Q: The target is a MarR family winged helix-turn-helix transcriptional regulator from Streptomyces, and the binder is an 86-residue minibinder.

Target: MPAEDAQVLSASSDERQWRTIAALHTRLESELAGALRRSGLSSREYTLLLTLEHRHGESVPDMQHLAAAVGLGPSAVTRLVSRLEGRNLVMRTLGSTDRRRICPVLTPTGRVLMEWLRPLASAALEAGLDGAGRRPALARLVLAVRHAGAPPGAAAG

Starting design: SDADLTPDERREKEEAIARAELFMLEGELLDEGEKLGVPEERLDAIRARVQEIRKDPKKVLAVGKAYAELTAKGPPTFRELAALIA

How does the design sit?

A: All structures here, and every gain or loss in affinity, are computed rather than measured. The binder's first helix lays Ile17, Ala20, Phe23 and Met24 across a hydrophobic target patch around Val112, Leu113 and Trp116. Further along, its Glu28, Asp31 and Glu32 form salt bridges with target Arg37 and Arg38.

Q: The first round gives the binder valine in place of Ala20 and methionine in place of Arg54. What happens?

A: Predicted affinity is higher, so this becomes the parent, the design that further swaps build on. Valine keeps alanine's contacts with target Val112 and Trp116 and adds Thr109 and Leu113, while Met54 has no lasting contact. Fuller packing may help, but the swaps cannot be separated.

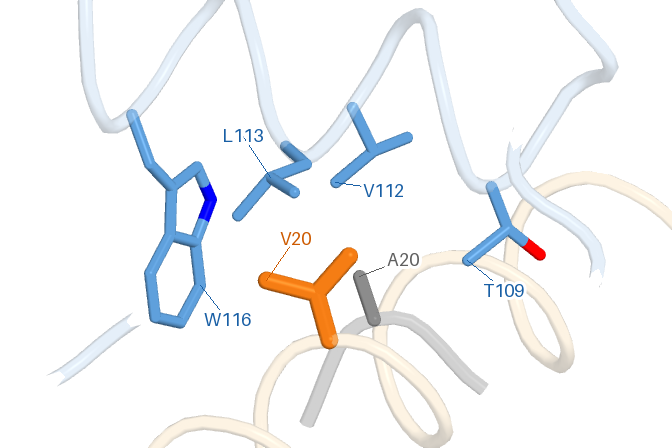
Valine in place of Ala20 near target Thr109, Val112, Leu113 and Trp116, with the old side chain gray, the new orange and the target blue. In every panel, a dashed line is a polar contact in that particular model; only those that persist from model to model count as bonds in the text.

Q: What about arginine in place of both Glu14 and Met54?

A: Predicted affinity is lower, and the parent stays. Neither position holds the target before or after. The cost may be indirect, since binder Met24 loses its contact with target Arg38, and Glu28 its salt bridge.

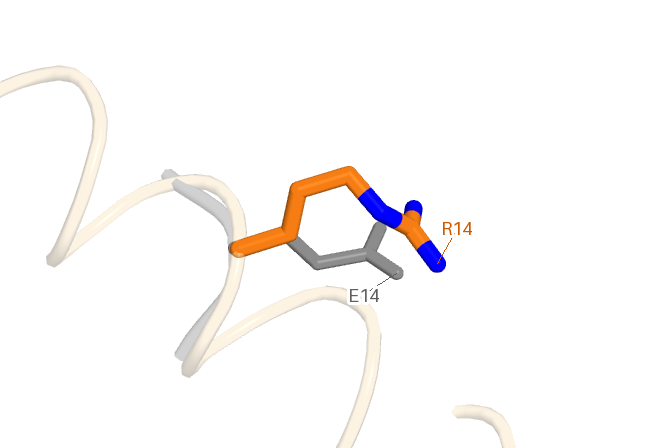
Arginine in place of Glu14, with no target residue near enough to draw.

Q: And arginine in place of Glu12, phenylalanine in place of Arg19 and tyrosine in place of Phe23?

A: Predicted affinity is far lower, with no reliable placement on the target. In the parent, Glu12 meets target Pro108 and Phe23 meets target Arg87. Added bulk may crowd this edge, though no single swap can be blamed.

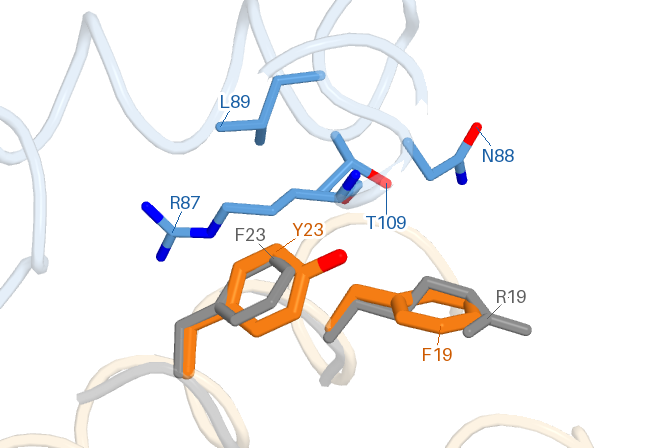
Tyrosine in place of Phe23 and phenylalanine in place of Arg19, overlaid on the parent's pose near target Arg87, Asn88, Leu89 and Thr109.

Q: What comes of alanine in place of Val20, with arginine in place of both Glu21 and Met54?

A: This round gives higher predicted affinity and a new parent. Ala20 returns to its smaller footprint, and Arg54 meets target Arg87. Both restore starting residues, so Arg21 alone accounts for the gain over the starting design. Like the glutamate, it lies against target Trp116, and a positive charge plausibly suits that aromatic ring better.

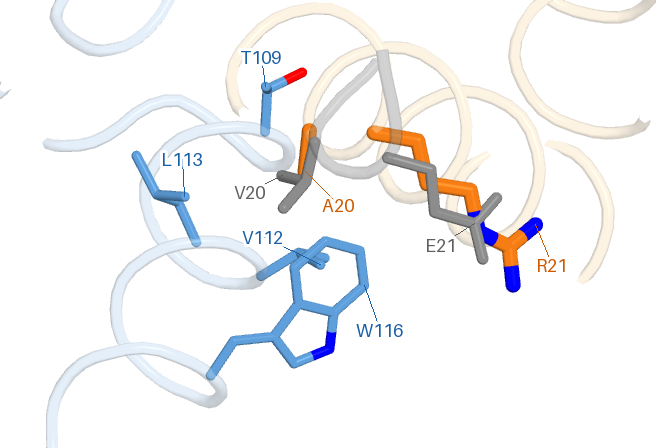
Alanine in place of Val20 and arginine in place of Glu21, near target Val112 and Trp116.

Q: How about valine in place of Phe23 and threonine in place of Lys73?

A: Predicted affinity is higher, and both swaps carry forward. Phenylalanine rests against target Ser39, Leu41, Arg87, Leu89 and Leu113, an area valine only grazes. Position 73 stays off the interface. Binder Met24 gains target Arg38 and binder Arg54 gains target Asn88, so the smaller side chain may let the helices settle, though Thr73 could contribute.

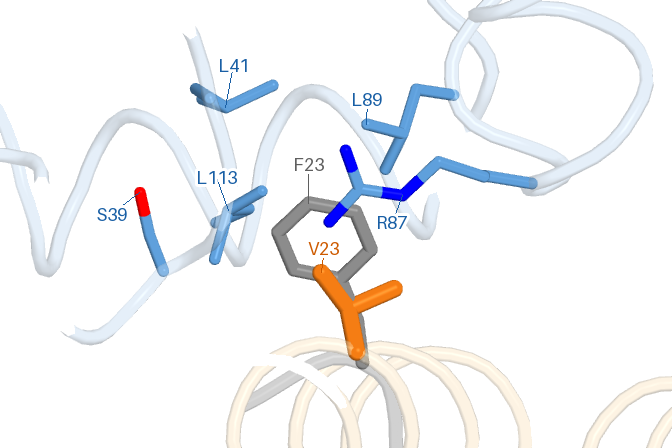
Valine in place of Phe23, near target Ser39, Leu41, Arg87, Leu89 and Leu113.

Q: And glutamine in place of Arg19, with proline in place of Val23?

A: Predicted affinity is much lower, and no convincing complex emerges. Proline probably disrupts the main binding helix, and losing Arg19's contact with target Thr109 may add to the cost.

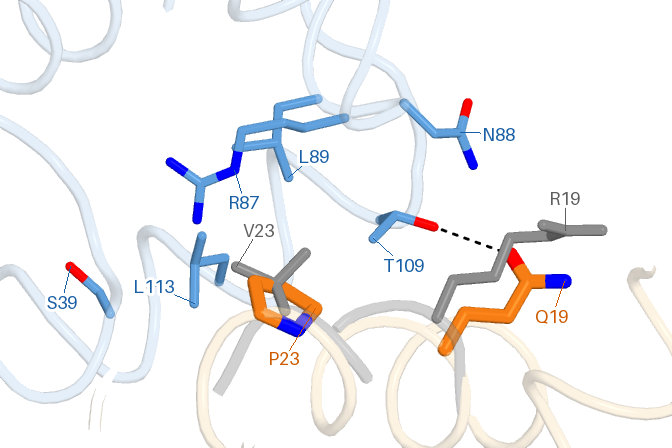
Proline in place of Val23 and glutamine in place of Arg19, near target Arg87, Thr109 and Leu113.

Q: What do histidine in place of Ile17 and tyrosine in place of Met24 do?

A: They leave predicted affinity lower. Histidine keeps target Val112 but loses Trp116, while tyrosine trades target Arg38 for Leu117. The patch may prefer nonpolar chains to these more polar rings.

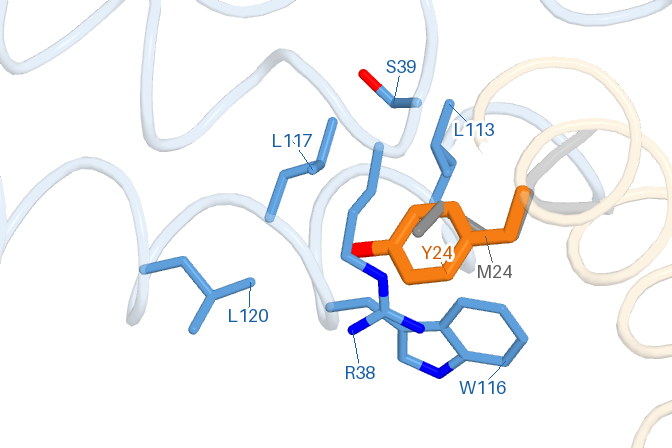
Tyrosine in place of Met24, near target Arg38, Leu113, Trp116 and Leu117.

Q: Suppose arginine goes in place of Met24, alanine in place of Glu28 and glutamate in place of Arg54?

A: Predicted affinity is far lower, and the binder's position becomes uncertain. Each swap could hurt: the first brings charge to target Leu113, the second removes an acid beside target Arg38, and the third reverses the charge at target Arg87 and Asn88.

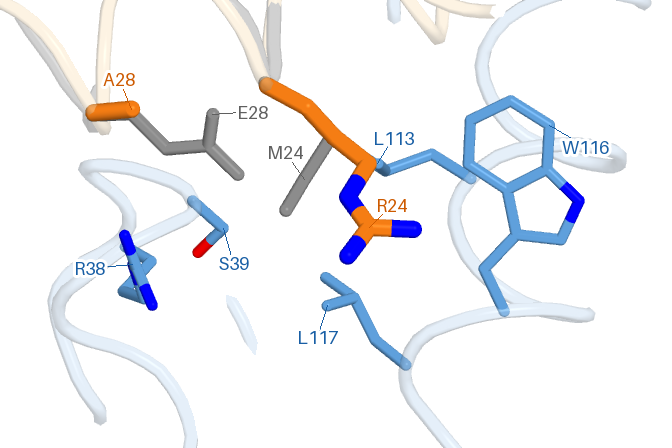
Arginine in place of Met24 and alanine in place of Glu28, overlaid on the parent's pose near target Arg38, Leu113 and Trp116.

Q: What about tryptophan in place of Glu12 and phenylalanine in place of Met24?

A: The pair has much lower predicted affinity. Position 12 loses its faint touch on target Pro108. Phenylalanine, like tyrosine, reaches target Leu117 and lets go of Arg38, suggesting that a rigid ring fits less well than flexible methionine. The contacts do not explain the size of the drop.

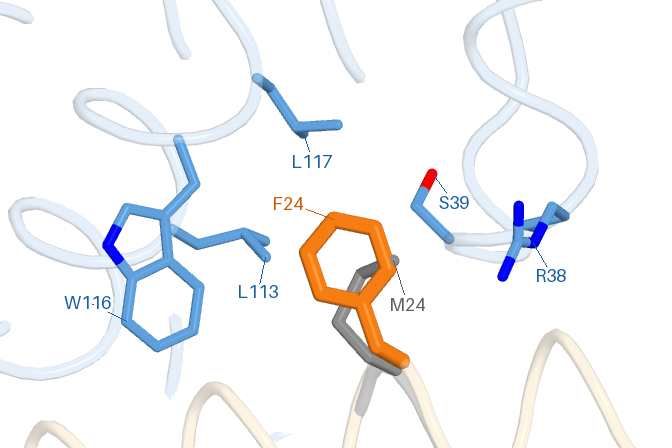
Phenylalanine in place of Met24, near target Arg38, Leu113, Trp116 and Leu117.

Q: And valine in place of Ala16, with alanine in place of Val23?

A: Predicted affinity is far lower. Val16 reaches target Val112 as well as Pro108, and Ala23 makes a backbone hydrogen bond with target Arg87. However, binder Ile17 loses target Val112, Asp31 loses target Arg37, and Glu28 loses its backbone hydrogen bond with target Arg38. The helix may shift, gaining local contacts at the expense of others.

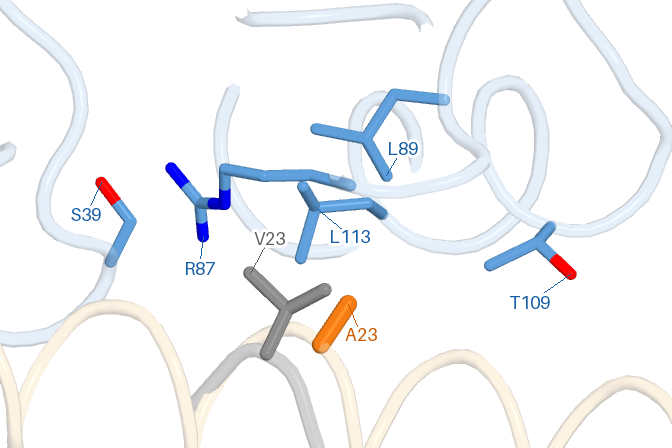
Alanine in place of Val23, near target Ser39, Arg87, Leu89 and Leu113.

Q: How do threonine in place of Asp31 and proline in place of Arg54 fare?

A: Predicted affinity comes out far lower. Threonine still meets target Arg37 but lacks the complementary charge. Proline gives up target Arg87 and Asn88 and may distort the binder's second helix.

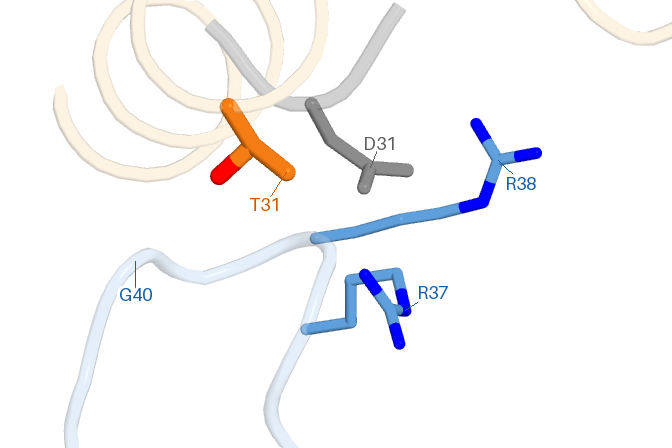
Threonine in place of Asp31, near target Arg37, Arg38 and Gly40.

Q: What about asparagine in place of Gln51 and glutamine in place of Arg54?

A: Here predicted affinity is lower. Position 51 stops brushing target Gly86, and position 54 leaves target Arg87 and Asn88. The shorter side chains may simply fail to reach.

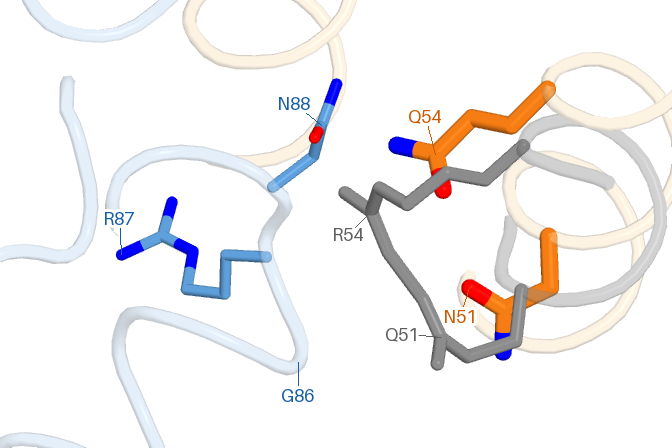
Asparagine in place of Gln51 and glutamine in place of Arg54, near target Gly86, Arg87 and Asn88.

Q: And alanine in place of Gly27, with methionine in place of Arg54?

A: Predicted affinity is lower than the parent's. Alanine presses on target Ser39, which glycine only skims, and binder Glu28 loses its backbone hydrogen bond. Methionine drops target Arg87 and Asn88. Since Met54 also appears in the first round's gain, crowding at position 27 is a reasonable suspect, though either swap may matter.

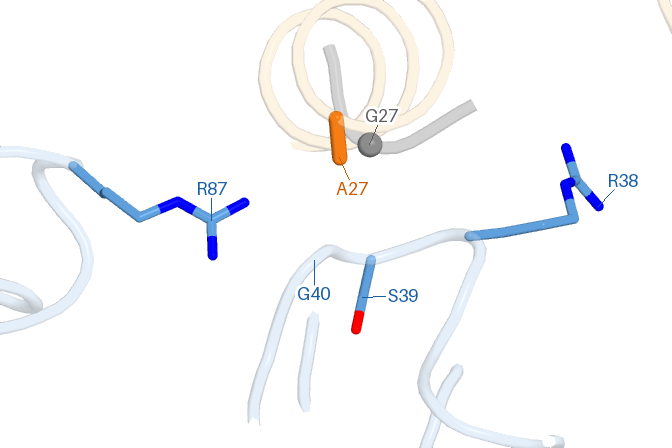
Alanine in place of Gly27, near target Arg38, Ser39, Gly40 and Arg87.

Q: What follows from alanine in place of Glu12, lysine in place of Arg21 and threonine in place of Val23?

A: Much lower predicted affinity. Ala12 leaves target Pro108, but lysine still meets target Trp116, and threonine grazes the same residues as valine. Binder Met24 loses target Arg38, and binder Arg54 loses target Asn88. Lysine may stack less well than arginine, and a hydroxyl may sit poorly near the target's leucines.

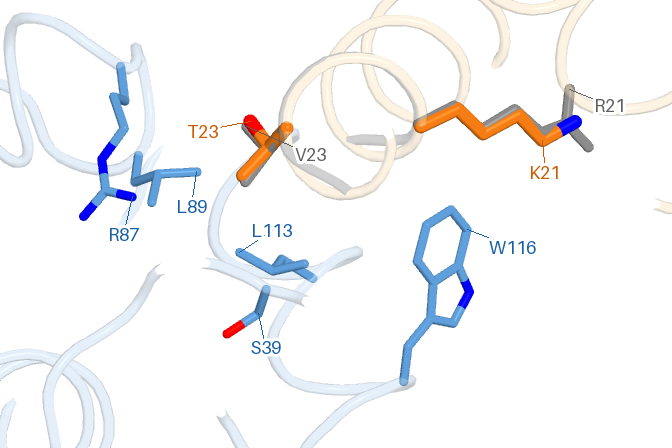
Threonine in place of Val23 and lysine in place of Arg21, near target Leu89, Leu113 and Trp116.

Q: How about aspartate in place of Glu12, arginine in place of Glu28 and glutamate in place of Asp31?

A: Predicted affinity is lower. Asp12 falls short of target Pro108, and Glu31 gains a salt bridge with target Arg37. Arg28 loses the backbone hydrogen bond and sets a positive charge beside target Arg38, which may outweigh that gain.

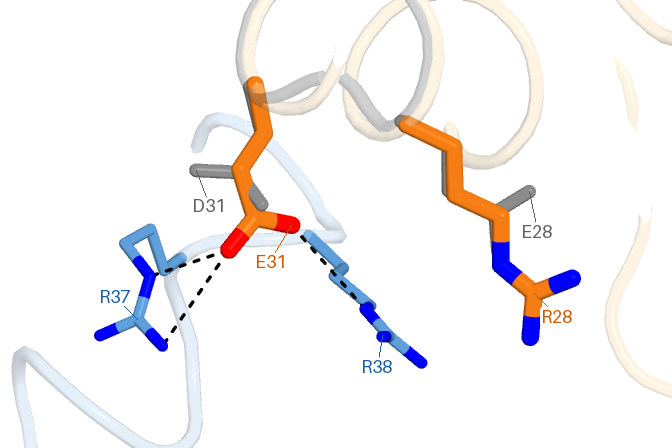
Glutamate in place of Asp31 and arginine in place of Glu28, near target Arg37 and Arg38.

Q: Which design is best overall?

A: The parent from the fifth round: SDADLTPDERREKEEAIARARLVMLEGELLDEGEKLGVPEERLDAIRARVQEIRKDPKKVLAVGKAYAELTATGPPTFRELAALIA

It carries arginine in place of Glu21, valine in place of Phe23 and threonine in place of Lys73. Its predicted affinity is far higher than the starting design's, and its interface is modelled with confidence.

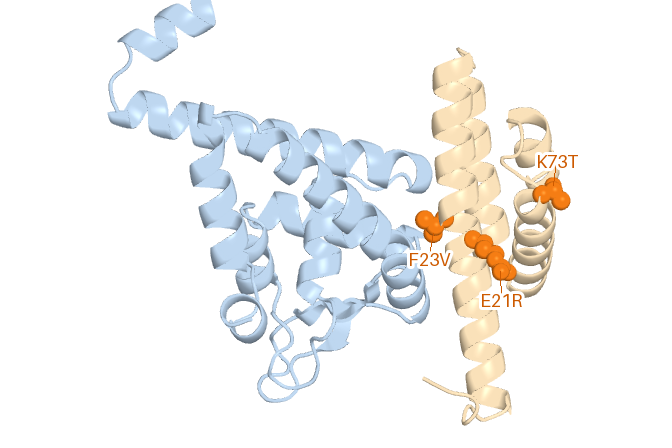
The final complex, with the target pale blue, the binder pale orange and side chains that differ from the start as orange spheres.

Q: What does this target want from a binder?

A: The predictions favor a helix covering target Val112, Leu113 and Trp116 with nonpolar Ile17 and Ala20 and flexible Met24, plus Arg21 against the tryptophan. Arg21 has the cleanest support, while the other preferences rest on combined swaps.

They also favor a modest hydrophobic side chain at binder position 23, small Ala16 and Gly27, acids at 28 and 31 facing target Arg38 and Arg37, and Arg54 reaching target Arg87 and Asn88. They weigh against proline in either contacting helix, a hydroxyl at 23, rings or positive charge at 24, and positive charge at 28.